Researcher: The target is the FAD assembly factor SdhE from Candidatus Pelagibacteraceae: MNKLDAIKRKIKYRSEYRGIKEMDLLLGSFVKKYINIFDYNELLSLYEILEKDDDVIFKWYTGKKENINIPKNKVSDTLKKFKLK

The starting design is a 70-residue minibinder: SKEEEEALKKAEKLLEKIKNDESLSSSDKKQLEEFAEGLIKDMKNGKSSLSEFRLRYEFIMYLYLERKNQ

The predicted pose of the binder on its target:
Amino acid sequence: MNKLDAIKRKIKYRSEYRGIKEMDLLLGSFVKKYINIFDYNELLSLYEILEKDDDVIFKWYTGKKENINIPKNKVSDTLKKFKLK
Amino acid sequence: SKEEEEALKKAEKLLEKIKNDESLSSSDKKQLEEFAEGLIKDMKNGKSSLSEFRLRYEFIMYLYLERKNQ
């Protein structure tokens, strides 16, 4: 299994097996849309975000202020603007 | 507990607000109702702590406010 396939499997697993049902849906939907669009380095950035606890991600996602626990980059900016539909 | 009962009342009021909000699309209303109903069910069944409940409640409220009047 190459590095790209390995990181995609880790991302899919982390996005589907959270602890909060609504976060499972938000993050799972985001991953489904972008997993084959992001390059390897972007997928690494995505995985770093997914390693945070749900409460950290959610407070960042809904907050108006920047959160130092989530690095500001292309991937986090994309997630911040993502609308669950 | 008393805190759990108050939290549950807030979630039930949120569900009623969603059900009665004509500004929501049919798909948004259905999704938000399912989230609110699931939150209420999990709290009643002892499957959700107060801290988890508050996080889920805030998430549903955030989505509701985002989607009304769109």
């Amino acid at each position: 299994m190459n590095k790209l396939d390995a990181i995609k499997r880790k991302i899919k697993y982390r996005s589907e097996y959270r602890g909060i049902k609504e976060m499972d849906l938000l993050l799972g939907s985001f991953v489904k849309k972008y997993i084959n669009i992001f390059d390897y380095n972007e997928l690494l950035s995505l995985y770093e975000i997914l390693e945070k606890d749900d409460d950290v991600i959610f407070k960042w996602y809904t907050g108006k202020k920047e959160n130092i626990n989530i690095p500001k980059n292309k991937v986090s900016d994309t997630l911040k603007k993502f609308k669950l539909k | 507990s008393k805190e759990e009962e108050e939290a549950l009342k807030k979630a039930e009021k949120l569900l009623e607000k969603i059900k009665n909000d004509e500004s929501l699309s049919s798909s948004d209303k259905k999704q938000l109702e399912e989230f609110a109903e699931g939150l209420i069910k999990d709290m009643k069944n002892g499957k959700s702590s107060l801290s988890e409940f508050r996080l889920r409640y805030e998430f549903i409220m955030y989505l509701y406010l985002e989607r009304k009047n769109q």

How does it sit?

Modeller: All structures and effects on binding here are computed estimates, presumably reasonable but not measured. On binder helix 3, Leu55, Glu58 and Phe59 gather around target Phe58, and Tyr62 meets target Tyr61 and Thr62. Binder Arg56 lies against target Ile20 and forms a salt bridge with Glu22. From binder helix 2, Phe35 covers target Glu22, Leu25 and Leu84, while Asp28 and Asp42 pair with target Lys85 and Lys21. This is our first baseline, the design each candidate modifies and is compared with.

Researcher: What do L55N and R56K do?

Modeller: They are expected to reduce affinity sharply, and the binder cannot be placed reliably. Asparagine puts a polar group where leucine met target Ile20 and Phe58, and lysine may pair less well with target Glu22. Either could be responsible.

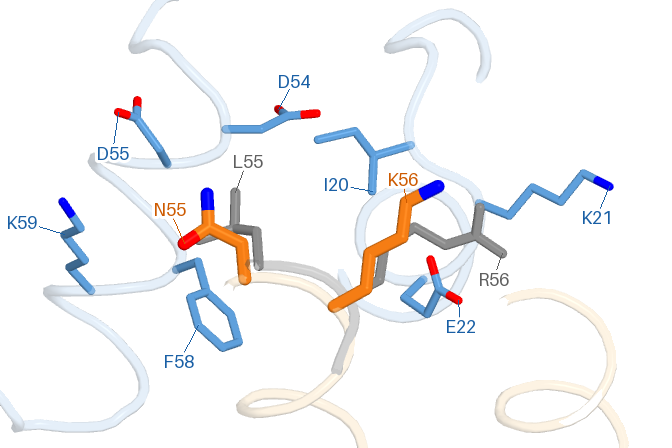
L55N and R56K near target Ile20, Glu22 and Phe58, with old side chains gray, new ones orange and target residues blue. Throughout, dashed lines are the polar contacts of just the one model drawn; a bond that most other predictions lack is treated as absent in the text.

Researcher: And L63M with Q70E?

Modeller: The pair is predicted to be harmless, without benefit. Methionine only grazes target Leu84, as leucine did. The binder's terminal Glu70 gains a salt bridge with target Lys83, perhaps too exposed to matter. The baseline stays.

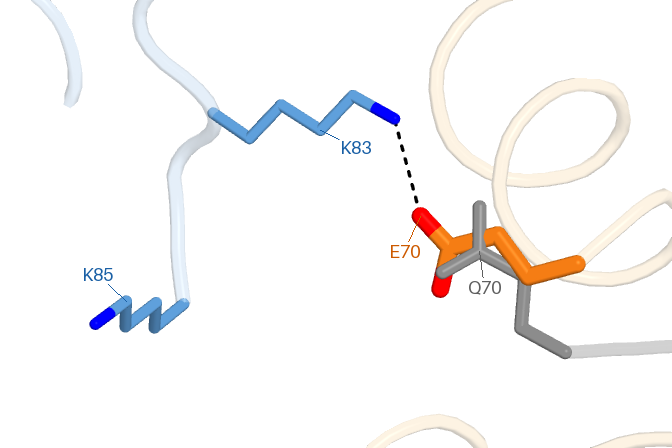
Q70E beside target Lys83 and Lys85.

Researcher: What about E58D and F59I in helix 3?

Modeller: These are expected to enhance affinity greatly, and both enter the baseline. The shorter Asp58 largely withdraws from target Phe58. Ile59 keeps target Glu22 and Phe58 but exchanges Leu26 and Leu84 for Met23. Binder Ile60 now reaches target Glu22 and binder Tyr62 reaches target Phe58, although binder Asp42 loses its salt bridge. Smaller side chains may let the helix settle better, but neither replacement can be credited alone.

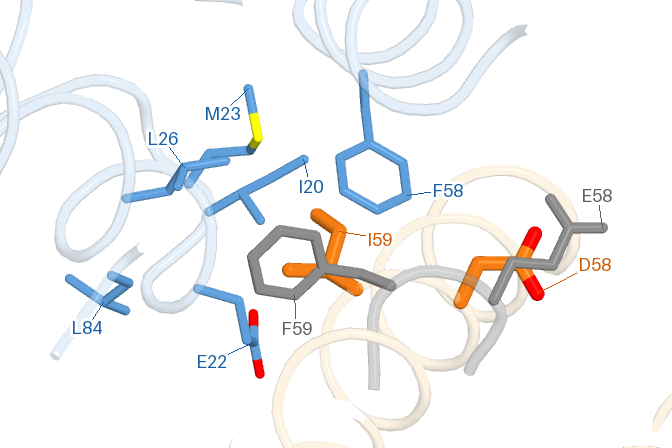
F59I and E58D with target Glu22, Met23 and Phe58.

Researcher: How do S49T and E66Q fare?

Modeller: Predicted affinity hardly moves, so neither is kept. Binder position 49, in a loop, makes no lasting target contact either way, while Gln66 gives up the salt bridge from Glu66 to target Lys83.

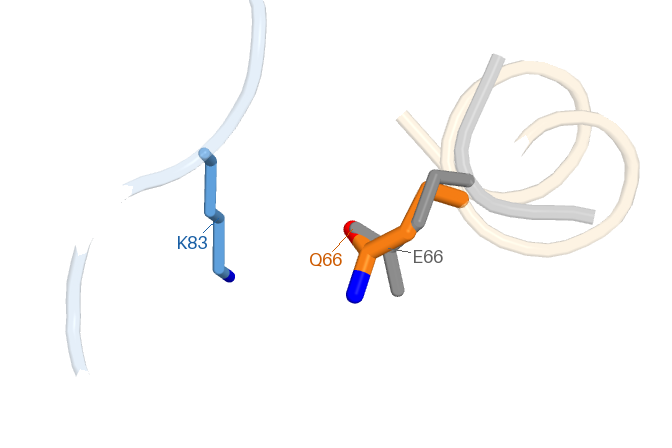
E66Q beside target Lys83.

Researcher: And E66Q alone?

Modeller: It is predicted to be harmless, leaving the baseline unchanged. The same bridge disappears, suggesting that it contributes little.

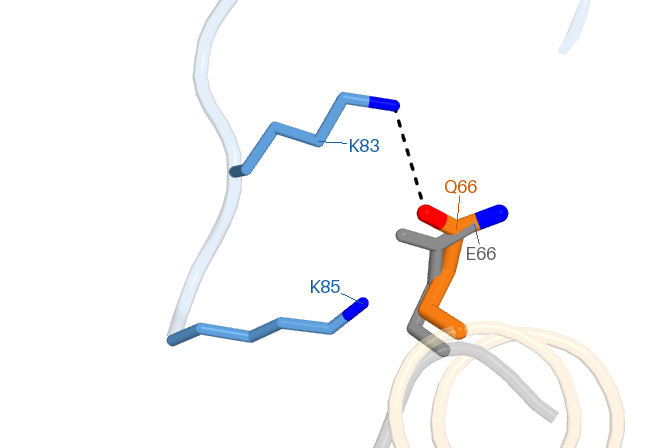
E66Q with target Lys83 and Lys85.

Researcher: What happens with E52K and Y62V?

Modeller: This candidate is predicted to be very harmful. Lys52 still meets target Ile20 and adds a hydrogen bond to the target's Gly19 backbone. Val62 retains target Phe58 but loses Tyr61 and Thr62. Losing the ring's reach is a plausible cause, though the charge reversal may contribute.

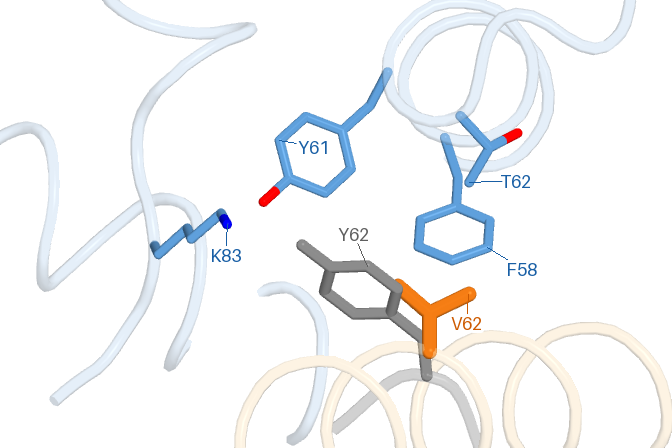
Y62V facing target Phe58, Tyr61 and Thr62.

Researcher: What about F35I with R56Y?

Modeller: Together they are expected to reduce affinity greatly, and no dependable pose emerges. Isoleucine offers less surface than the ring that covered target Lys21, Glu22 and Leu25, and tyrosine cannot form a salt bridge with Glu22. Both may matter.

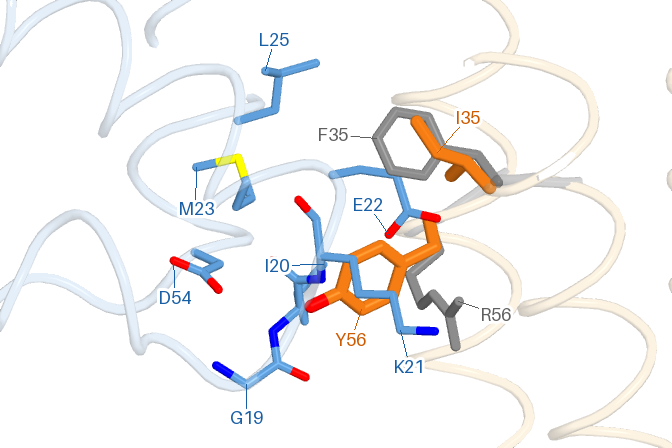
R56Y and F35I laid onto the earlier design's pose, near target Ile20, Glu22 and Leu25.

Researcher: And L63I with E66Q?

Modeller: That combination is predicted to be helpful and becomes the baseline. Ile63 rests against target Leu84, which leucine only brushed, while Gln66 again loses its bridge. Since E66Q alone was neutral, the improved hydrophobic fit probably explains the gain.

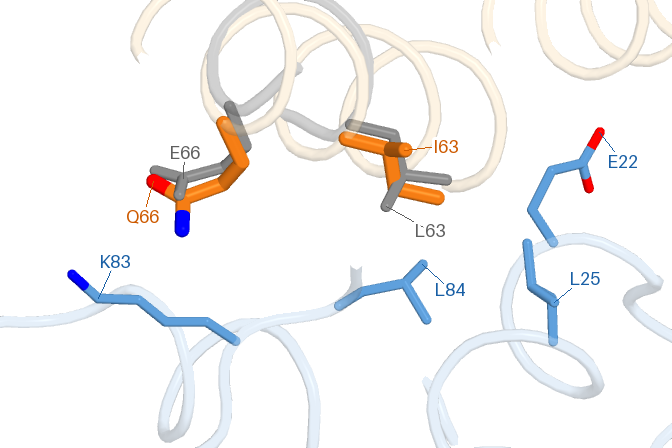
L63I and E66Q near target Leu25, Lys83 and Leu84.

Researcher: What does R56E do?

Modeller: It is predicted to be severely harmful. The binder adopts a different pose, with Glu56 against target Leu44 instead of Ile20 and Glu22. An acid at the original site would presumably repel target Glu22.

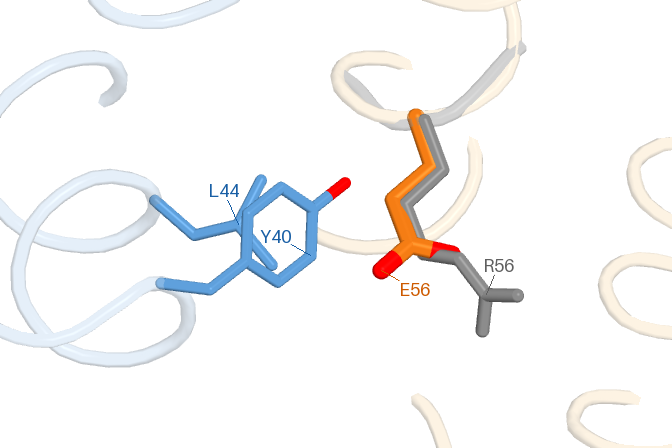
R56E near target Tyr40 and Leu44, with the old binder laid onto the new pose.

Researcher: How about Q31M and R56W?

Modeller: They are expected to reduce affinity steeply, leaving the pose uncertain. Gln31, on binder helix 2, only skimmed target Leu25. The likelier cause is bulky, neutral tryptophan replacing the partner of target Glu22, though this is not isolated.

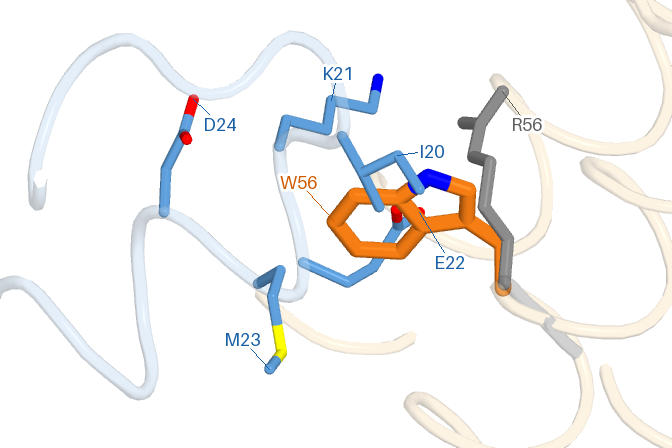
R56W laid onto the earlier design's pose, near target Ile20, Lys21 and Glu22.

Researcher: And F35W with R56K?

Modeller: These replacements are predicted to be very harmful. Trp35 meets the same target residues as phenylalanine, while Lys56 keeps target Ile20 but loses Glu22. Positive charge alone may not substitute for arginine's broad hydrogen-bonding group, although tryptophan's bulk could also hurt.

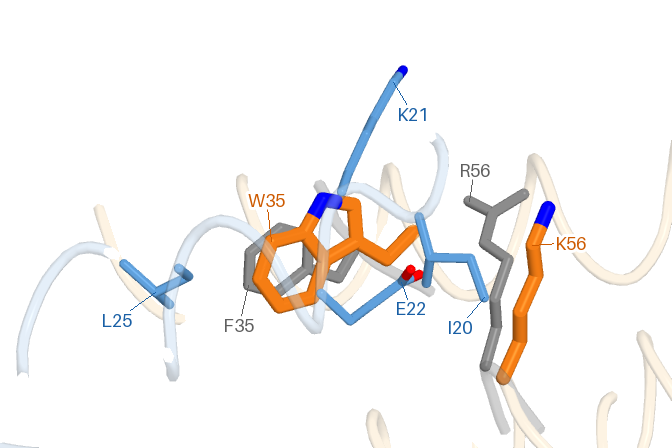
F35W and R56K with target Ile20, Lys21, Glu22 and Leu25.

Researcher: What comes of D28E and R56G?

Modeller: The pair is expected to reduce affinity greatly. Neither acid at binder position 28 holds a steady contact here. Glycine loses the packing on target Ile20 and the bridge to Glu22, and may also loosen the helix.

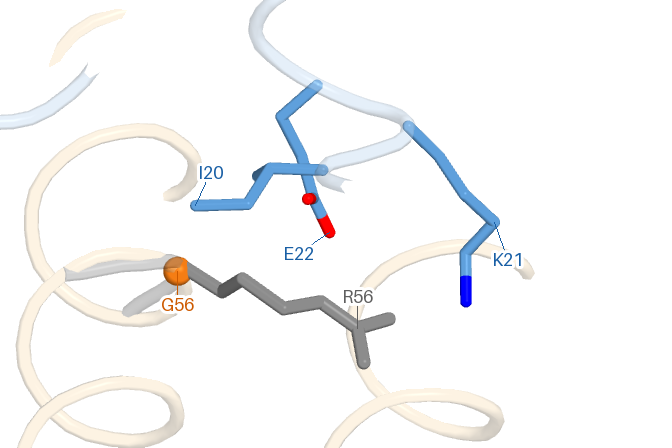
R56G beside target Ile20, Lys21 and Glu22.

Researcher: What about F35I and E52A?

Modeller: They are predicted to be strongly harmful. Ile35 keeps target Glu22 but loses Lys21 and Leu25, and Ala52 gives up a faint contact with target Ile20. Binder Tyr62 also loses a hydrogen bond to target Tyr61. Reduced coverage by helix 2 seems a likely contributor.

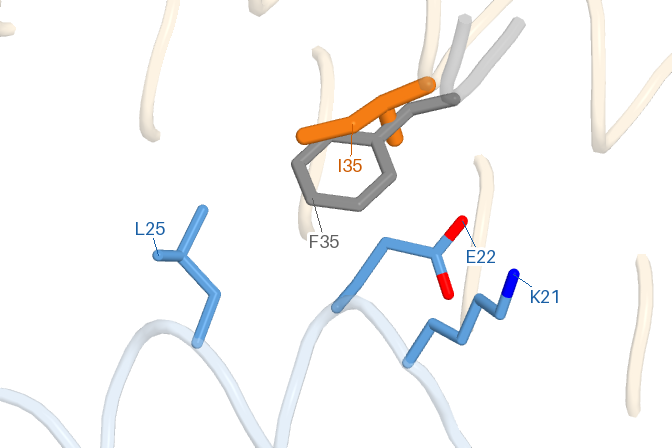
F35I facing target Lys21, Glu22 and Leu25.

Researcher: And R67Y, near the end of helix 3?

Modeller: This is expected to enhance affinity, and it joins the baseline. Arginine only brushed target Leu25, Leu84 and Lys85, whereas tyrosine lies against Lys85. Its ring probably suits the lysine's hydrocarbon stem while removing a like charge.

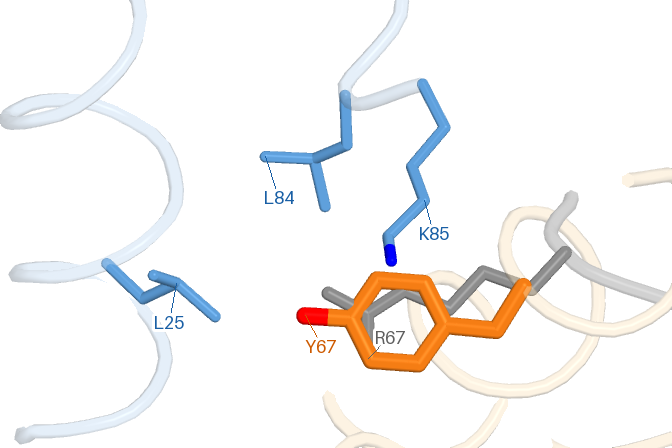
R67Y near target Leu25, Leu84 and Lys85.

Researcher: How does I60H fare?

Modeller: It is predicted to be very harmful. Histidine scarcely reaches target Glu22, where isoleucine packed. Binder Arg56 also loses its packing there, although binder Ile63 gains some. The polar ring apparently disturbs the fit around that glutamate.

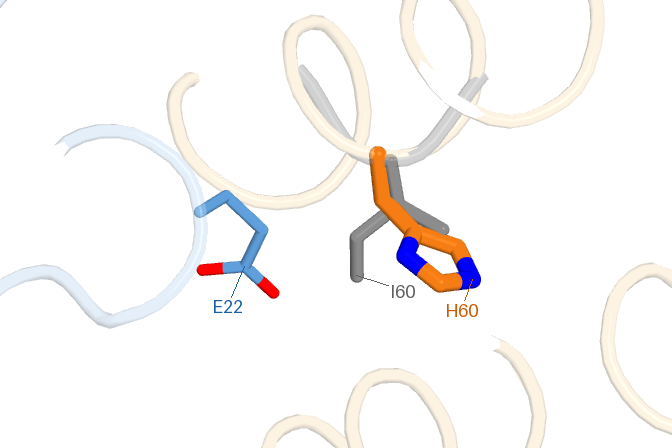
I60H beside target Glu22.

Researcher: What about R56Y with I59V?

Modeller: This candidate is expected to reduce affinity sharply. Val59 preserves the contacts with target Glu22, Met23 and Phe58. Tyr56 retains only target Ile20, which binder Leu55 no longer packs against. The missing salt bridge is the likelier explanation.

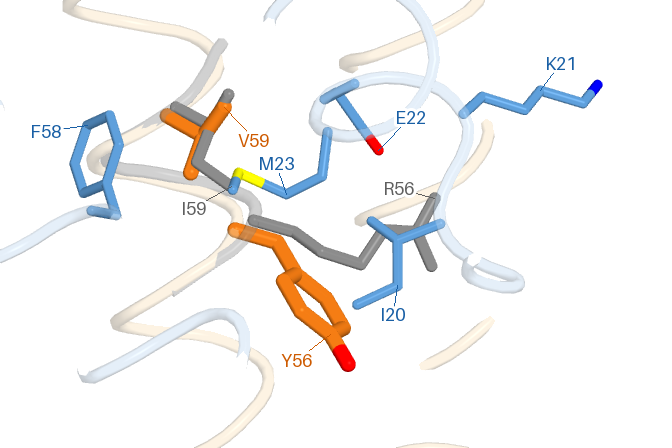
I59V and R56Y with target Ile20, Glu22, Met23 and Phe58.

Researcher: And I60V with Q70Y?

Modeller: They are predicted to be harmless but no improvement, so neither is kept. Valine still rests on target Glu22, and tyrosine meets target Lys85 as glutamine did.

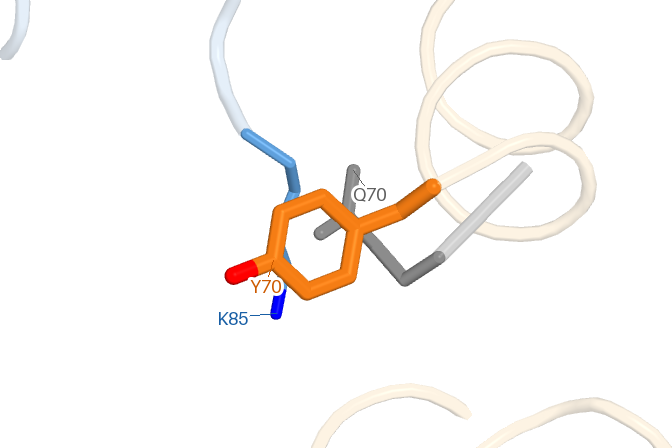
Q70Y beside target Lys85.

Researcher: Which design comes out best?

Modeller: The one carrying E58D, F59I, L63I, E66Q and R67Y, which has a confidently modelled interface and is expected to bind far better than the start: SKEEEEALKKAEKLLEKIKNDESLSSSDKKQLEEFAEGLIKDMKNGKSSLSEFRLRYDIIMYIYLQYKNQ

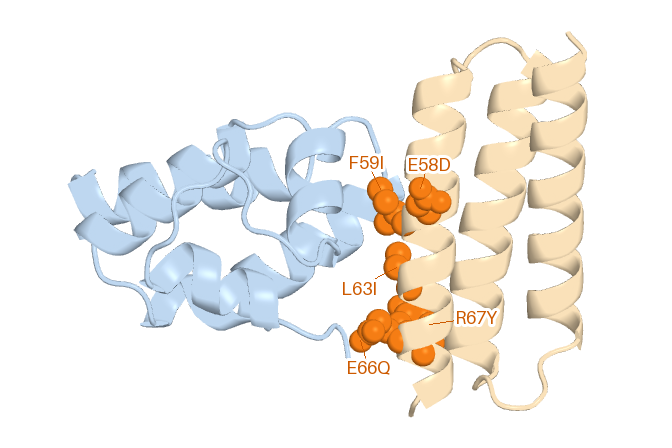
The final complex, with the target pale blue, the binder pale orange and side chains that differ from the start as orange spheres.

Researcher: So what does this target want from a binder?

Modeller: The predictions favor surrounding target Glu22 with an arginine at binder position 56, a phenylalanine at 35, and compact hydrophobic side chains at 59 and 60, with Ile59 accompanied by Asp58. They also favor keeping binder Leu55 and Tyr62 around target Phe58, with Ile63 against target Leu25 and Leu84, and Tyr67 against target Lys85. The evidence for positions 35, 55, 58, 59 and 62 comes only from paired replacements. Salt bridges to target Lys83 appear dispensable. The predictions argue against histidine at 60, against shrinking the rings at 35 and 62, and most consistently against replacing Arg56, even with lysine.